# Editing a nanobody against a bacterial trigger factor domain protein

The target is a bacterial trigger factor C-terminal domain-containing protein.

Target sequence: MNDNNLTIPAEVQTFLEGMLQDAGMNLADDDMKTEMVKELYLRLDAYITSVVATALPQKHLDEFIKMNEEKRSREEVEQFLQDNMPHSKEVFAKAFSDFRSLYLGNVKKARDGAN

Starting nanobody, the binder, numbered sequentially along its chain: QVQLVESGGGLVQAGGSLRLSCAASGRLPSNRAMGWFRQAPGKERESVAAIGWELGLTHYADSVKGRFTISRDNSKNTVYLQMNSLKPEDTAVYYCAAMESIFQKDDEPENYWGQGTQVTVSS

Here is the predicted structure of the unmutated complex.
Amino acid sequence: MNDNNLTIPAEVQTFLEGMLQDAGMNLADDDMKTEMVKELYLRLDAYITSVVATALPQKHLDEFIKMNEEKRSREEVEQFLQDNMPHSKEVFAKAFSDFRSLYLGNVKKARDGAN
Amino acid sequence: QVQLVESGGGLVQAGGSLRLSCAASGRLPSNRAMGWFRQAPGKERESVAAIGWELGLTHYADSVKGRFTISRDNSKNTVYLQMNSLKPEDTAVYYCAAMESIFQKDDEPENYWGQGTQVTVSS
């Protein structure tokens, strides 16, 4: 499915492009690069969602789930998490770092297994 | 419409094991995180374990780390929760869920929840 309405924040775009470069993806074709970045963004979004669901205190989980269904703005969700999730900046930073490490590790493993 | 169906719950003695299954009856959007949640009587729902989309990233609540393992079988469209070394405090209704993402929502954002399966751990 083509999703031409996907908007990726510039900082996240740069992060994902750096990941592709570090994985050894020399993508001369802008359309291919764009599609790979979109796919990674969707995976990252799902991963962050799972991390937040686990890190958020139990008493705030139901409200978070409801906000997720209501298409609340990114700013509203970030403010909610800042207010209700201990160490939210550290949680996000670790999640991005772990996502990158797992992705690059999986790429290395696939290359090593293929010999 | 996607439906999630849990199975594998039951009564077990402390120290025992159970394996929960969550089968999806339709096609889930590829960007959904899958997870297990639980709710004990009189308590709020809590996250137990989550597994990311294709990469298989896993996360666990501190109370279950080392005892529970979440996994999935993409060919069967099924997520599992292996629960070992069960304790009475693990007693709850366990729910499987496919969660809408934080940043990029579908046109009709909906979290999908199973009906729940009872797990009872006796002393």

All structures and outcomes here are computational predictions, and none was measured in a laboratory.

## Round 1: L57->H + H59->Y + M99->R + N111->L

These binder edits made predicted binding far weaker, and the starting design remained the template. In CDR2, L57 had rested against target Y47 and L102, while H59 hydrogen-bonded to target Y47. In CDR3, M99 had grazed target F64 and I65, and N111 had hydrogen-bonded to target E69. The variant had no reliable pose, so the damage could not be traced to any one edit.

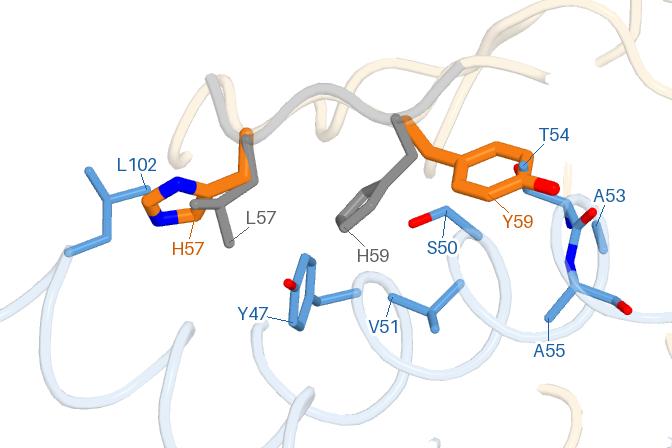
L57->H and H59->Y near target Y47, V51, T54 and L102, with the variant laid onto the earlier pose (old side chains gray, new ones orange, target residues blue). In every panel, a dashed line is a polar contact in that particular model; a bond that most other predictions lack is treated as absent in the text.

## Round 2: Q104->V

Predicted binding was essentially unchanged, and the template stayed. This CDR3 position kept its packing on target L6 and L42 and added side-chain contact with Y41 and D45. Its hydrogen bond to target D45 came from the backbone, which may explain why the glutamine side chain was dispensable.

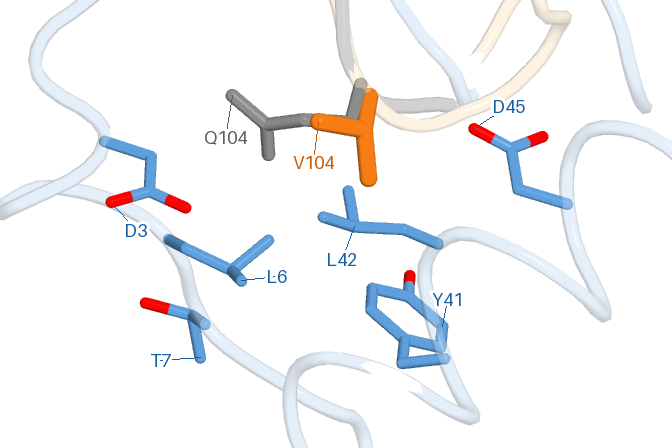
Q104->V with target L6, Y41, L42 and D45.

## Round 3: F103->I + D106->S + D107->G

The modelled interface deteriorated, and these CDR3 edits were dropped. Binder F103 had lain against target D45, I48 and R74, the backbone of D106 had bonded to target K71, and D107 had lacked a steady partner. A branched isoleucine or a flexible glycine could have disturbed the loop, but the new pose was too uncertain to tell.

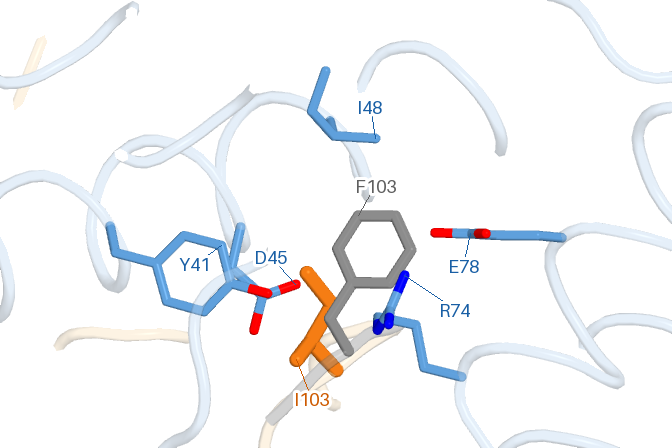
F103->I with target Y41, D45, I48 and R74.

## Round 4: S101->G + F103->L + Q104->V

The modelled interaction got stronger, and this variant became the template. In CDR3, G101 only brushed target D45, where serine had packed. L103 traded target I48 for Y41 and kept its backbone bond to D45, while V104 sat against target L6, Y41, L42 and D45. Since Q104->V alone had been neutral, the gain probably involved the other edits, perhaps by letting the loop settle more comfortably around target D45.

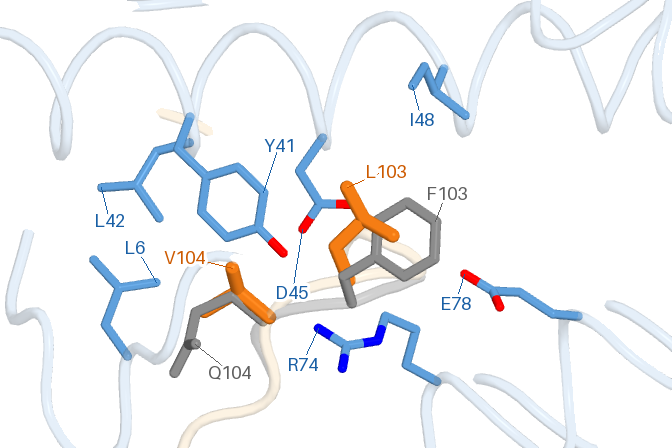
Q104->V and F103->L with target L6, Y41, L42, D45 and R74.

## Round 5: G52->T

This single edit improved the modelled interface and was carried forward. The CDR2 glycine had made no lasting contact, whereas threonine packed on target A46 and Y47. Nearby, binder E54 and L55 regained contact with target R43 and F99, respectively, although A33 lost target A46. A small side chain apparently filled space that glycine had left empty against the helix.

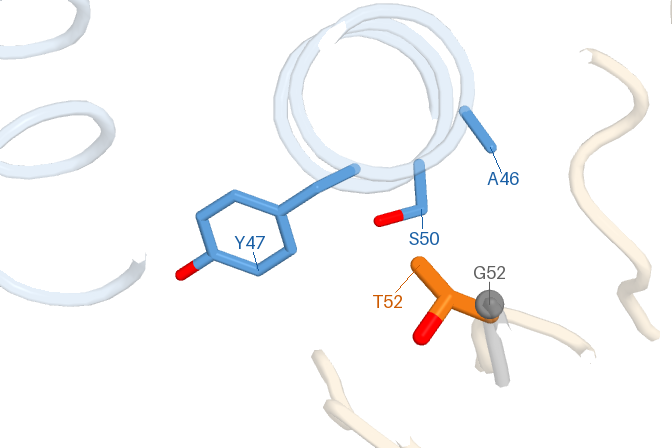
G52->T with target A46, Y47 and S50.

## Round 6: K105->Y + E110->Y

Predicted binding fell sharply with this CDR3 pair, so the template was kept. Y105 preserved the lysine's contact with target K71 and its hydrogen bond to the R72 backbone. Y110, however, lost the glutamate's contact with target E69, and binder I102 slipped off target V52. Two bulky rings may have suited this charged target loop poorly, though the contact changes looked modest for so large a decline.

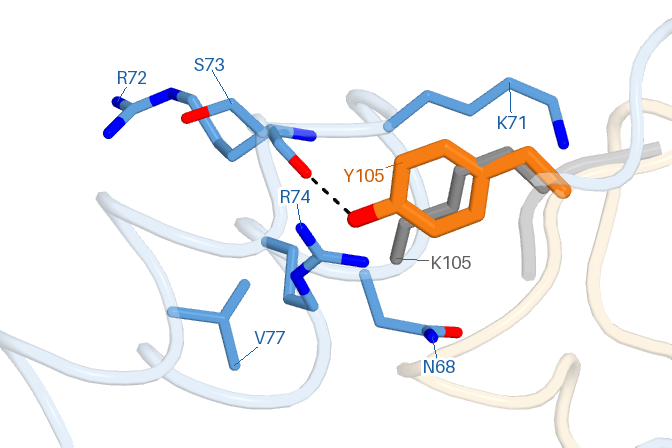
K105->Y with target K71, R72, S73 and R74.

## Round 7: S30->A + L57->K + L103->V + E110->D

The modelled interaction became much weaker, and none of the edits survived. In CDR2, K57 lost target F99 and placed a charge beside Y47 and L102, a plausible cost on a hydrophobic patch. In CDR3, V103 kept the leucine's partners, and D110 even gained a salt bridge to target K71. Position 30 in CDR1 stayed peripheral. Binder K105 also lost its bond to target R72, leaving several possible causes.

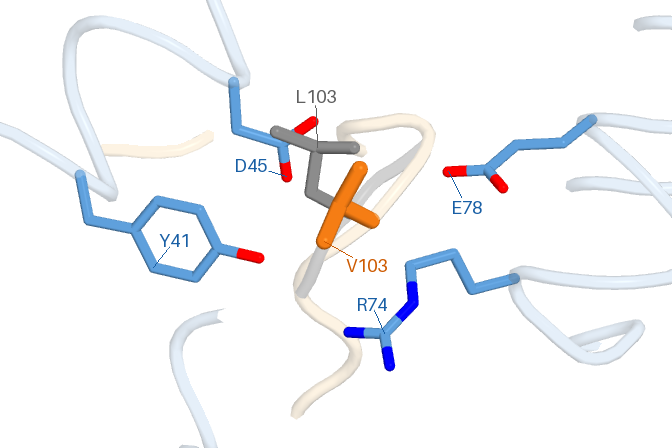
L103->V with target Y41, D45, R74 and E78.

## Round 8: N31->E + T52->S + I102->G

A large deterioration of the modelled interface followed, and the template stood. Binder I102 in CDR3 had nestled among target I48, T49, V52, F64 and V77. Glycine gave up that packing, although neighbouring G101 took over the backbone bonds to target D45 and T49. Emptying this hydrophobic site was a likely cost. In addition, S52 lost target A46, and E31 in CDR1 lost the asparagine's hydrogen bond to target D45, a fellow acid.

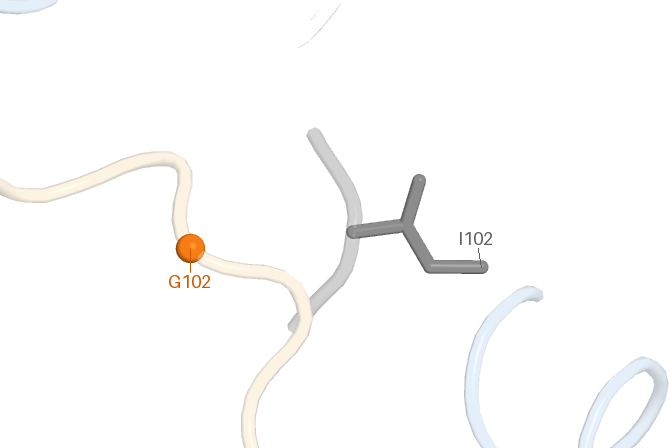
I102->G, with the old binder laid onto the new pose and no target residue near enough to draw.

## Round 9: A33->G + A50->T

The modelled interaction held about level, and the pair was not adopted. G33 in CDR1 gave up the alanine's packing on target T49 and S50. T50 in CDR2 stayed against target S50 and added a hydrogen bond to its backbone. The loss and gain may have cancelled, or both may have mattered little.

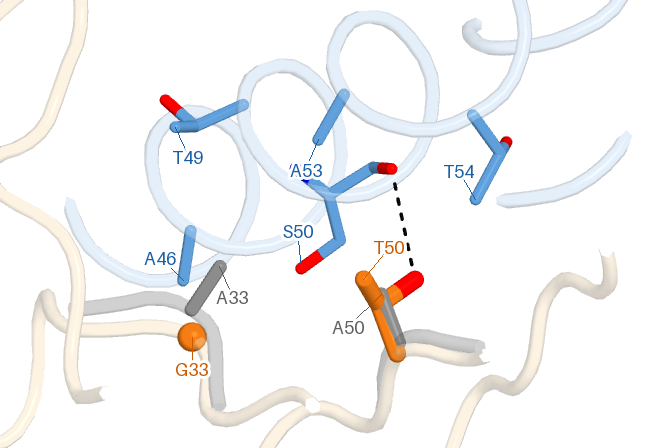
A50->T and A33->G with target A46, T49 and S50.

## Round 10: S30->A + L57->M + E100->Y + N111->Y

Predicted binding hardly moved, leaving the template in place. M57 covered target Y47, F99 and L102 as leucine had, and A30 made no steady contact. In CDR3, Y100 lost the glutamate's backbone bond to target N68 and salt bridge to K71, while Y111 moved from target E69 to I65 and N68. The salt bridge thus seemed replaceable, at least in this combination.

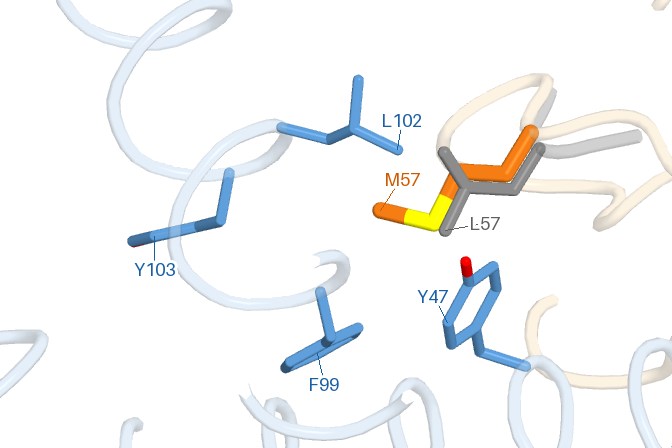
L57->M with target Y47, F99, L102 and Y103.

## Round 11: L55->V + D106->K

Predicted binding was weaker, and both edits were discarded. In CDR2, the shorter V55 lost the leucine's packing on target F99 and only skimmed L102. In CDR3, K106 lost the backbone bond to target K71 and brought a positive charge to a loop already rich in them. Neither residue made a firm replacement contact, which may account for the decline.

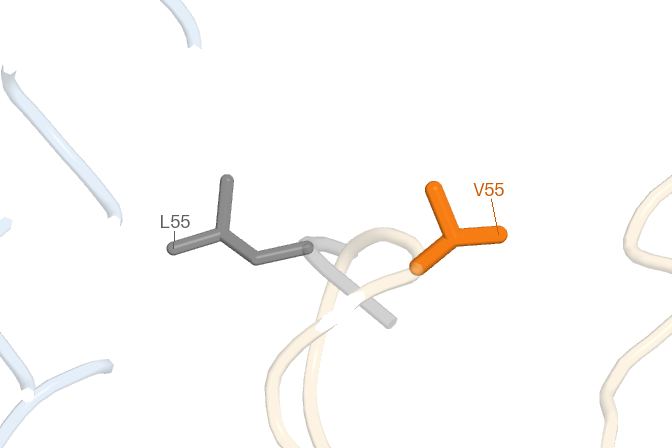
L55->V, with the old binder laid onto the new pose and no target residue within drawing range.

## Round 12: A50->K

On its own, this edit weakened the modelled interaction and was rejected. Lysine still touched target S50 but found no salt bridge, and binder framework residue S47 lost its hydrogen bond to the backbone of target A53. A site that had accepted alanine and threonine probably lacked room for a long, charged side chain.

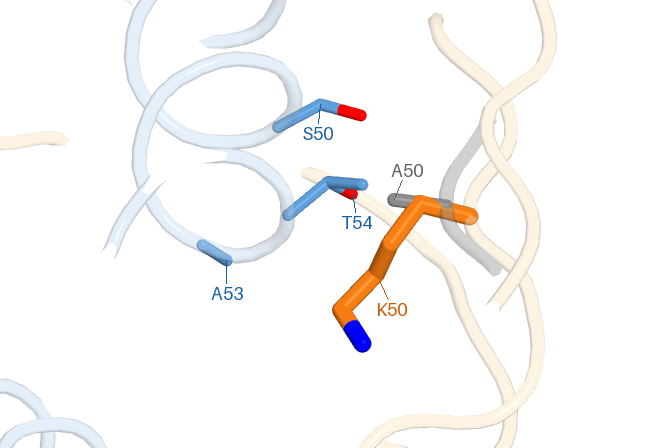
A50->K with target S50, A53 and T54.

## Round 13: L103->E + K105->E + E108->Y

The modelled interface deteriorated greatly, so the template did not change. E103 formed a salt bridge with target R74 but also lay close to the acidic target E78 and D45. E105 lost the lysine's hold on target K71 and R72, and both Y108 and binder D106 lacked the earlier backbone bonds to target K71. The new salt bridge apparently could not offset charge repulsion and a looser CDR3.

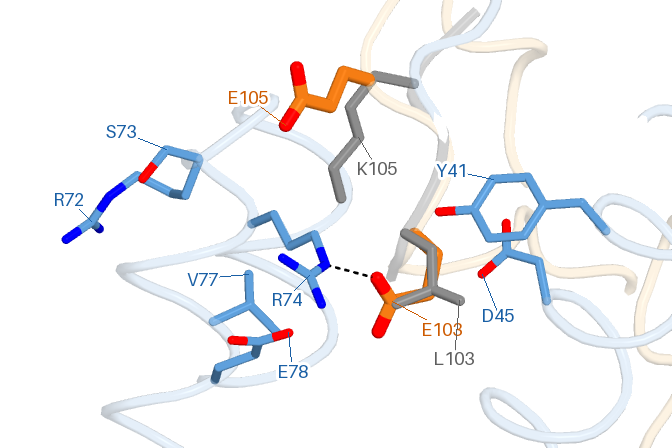
L103->E and K105->E with target D45, R72, R74 and E78.

## Round 14: L55->F + E100->R + I102->V

This combination gave weaker predicted binding and was set aside. F55 broadened its contacts to include target R43 and Y103. R100 added a hydrogen bond to the target N68 backbone, but replaced attraction to target K71 with like-charge proximity. The smaller V102 kept its backbone bonds while losing target I48 and V52. Repulsion or an underfilled hydrophobic site could each have outweighed the added contacts.

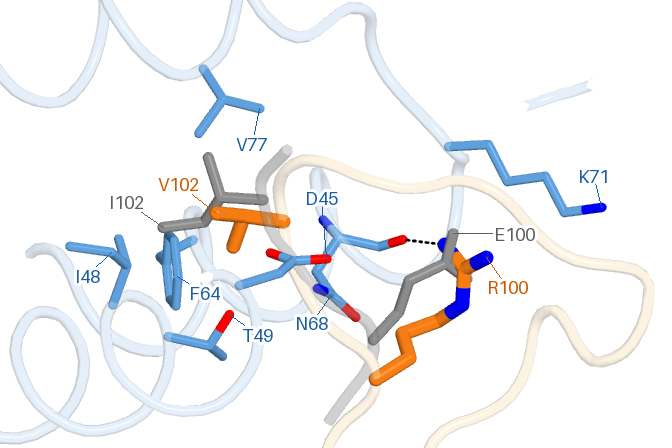
I102->V and E100->R with target I48, F64, N68, K71 and V77.

## Round 15: M99->L + K105->Y

The modelled interaction got weaker, and the template was retained. L99 gave up the methionine's packing on target F64 and I65. Y105 lost target K71 and the hydrogen bond to R72, and binder E100 lost its salt bridge to target K71. Tyrosine at 105 had now appeared in two declines, which cast suspicion on it without isolating its effect.

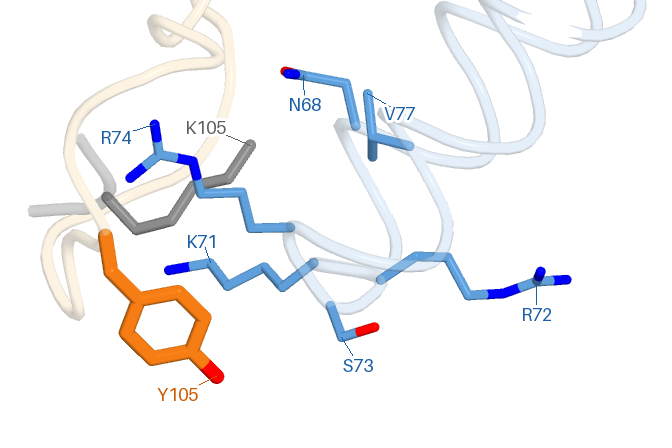
K105->Y with target N68, K71, R72 and R74.

## Round 16: L57->F + E100->P

Predicted binding grew stronger, making this variant the template. F57 met the same target Y47, F99 and L102 as leucine, now with a broad ring suited to aromatic neighbours. P100 gave up the salt bridge to target K71, but kept the backbone bond to N68 and packed against that residue. Proline may also have stiffened CDR3 in a useful shape. Either edit could have supplied the gain.

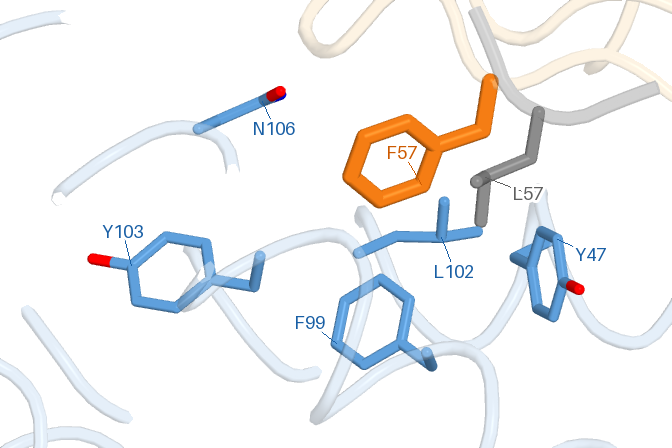
L57->F with target Y47, F99, L102 and Y103.

## Round 17: S30->T + A50->P + L103->H

These edits left the modelled interface much poorer and were not kept. H103 hydrogen-bonded to target D45 and E78 but lost Y41. T30 remained marginal, although its neighbour, binder N31, lost contact with target L42 and D45. P50 still touched target S50, but a proline there may have strained the strand leading into CDR2. The extra hydrogen bonds did not rescue the combination.

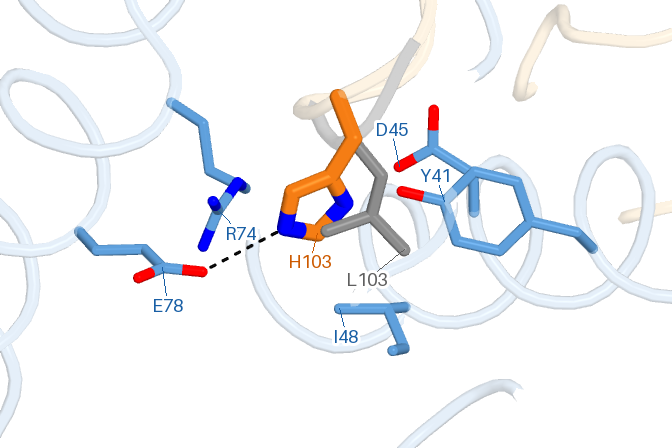
L103->H with target Y41, D45, R74 and E78.

## Round 18: R32->Y + L55->D

The modelled interface improved, and both edits entered the template. D55 exchanged the leucine's packing on target R43 and F99 for a salt bridge with R43, a charge pairing unavailable to the valine and phenylalanine tried earlier. Y32 in CDR1 only grazed target A46, as arginine had, but removed a positive charge that had approached target K71 in an earlier template. Binder I102 and L103 also gained packing on target I48. Better charge matching was a plausible explanation, with the credit unresolved between the edits.

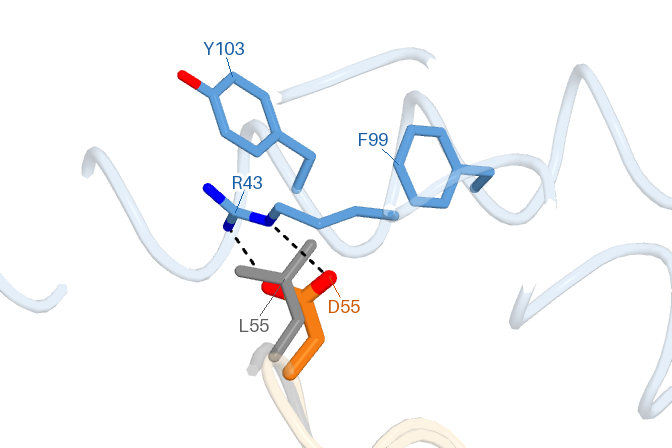
L55->D with target R43, F99 and Y103.

## Round 19: M99->L + K105->R + D107->E + P109->A

These CDR3 edits strengthened the modelled interaction and were carried forward. K105 had no steady partner in the template, whereas R105 hydrogen-bonded to target N68 and the R72 backbone and lay along S73 and R74. Arginine's reach and multiple hydrogen-bond donors probably suited this site. E107 kept a backbone bond to target K71, and A109 gained one where proline had only packed. L99 again made only light contact, and its presence here suggested it was tolerable despite round 15.

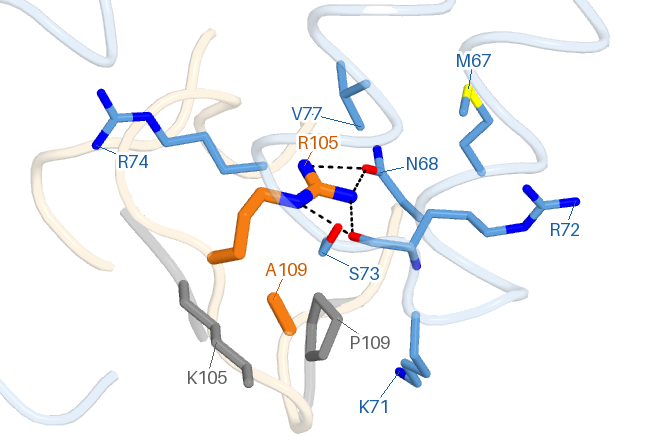
K105->R and P109->A with target N68, K71, R72, S73 and R74.

## What the predictions favor against this target

The round 19 design was the best overall, with a confidently modelled interface and far stronger predicted binding than the start.

Final sequence: QVQLVESGGGLVQAGGSLRLSCAASGRLPSNYAMGWFRQAPGKERESVAAITWEDGFTHYADSVKGRFTISRDNSKNTVYLQMNSLKPEDTAVYYCAALPGILVRDEEAENYWGQGTQVTVSS

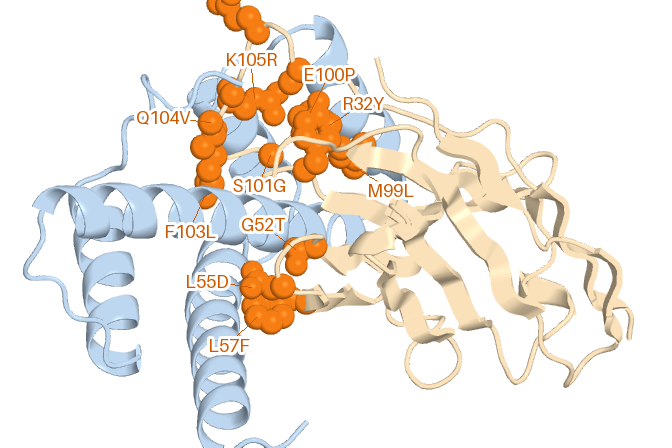
The final complex, with the target pale blue, the binder pale orange and side chains that differ from the start as orange spheres.

The predictions favor a hydrophobic CDR3 segment whose backbone bonds to target D45 and T49. Binder position 102 suits isoleucine, which reached target I48, F64, V77 and F92, while L103 and V104 cover the area around target Y41. Beside them, they favor P100 against target N68, R105 reaching N68 and R72, and backbone bonds from 107 and 109 to target K71.

In CDR2, they favor a small residue at 50, threonine at 52 against target A46 and Y47, aspartate at 55 facing target R43, and a hydrophobic side chain such as phenylalanine at 57. Unedited binder residues supported the interface too, including N31 at target D45 and framework F37, R45 and W113 at target L61, D62 and I65, respectively.

The clearest thing to avoid is lysine at 50, which weakened predicted binding by itself. Evidence from combined edits also argues against shrinking 102, placing polar or beta-branched residues at 103, putting tyrosine or glutamate at 105, and making 57 polar or charged. An added salt bridge or hydrogen bond is no guarantee of stronger predicted binding, especially when existing packing is lost or like charges are brought together.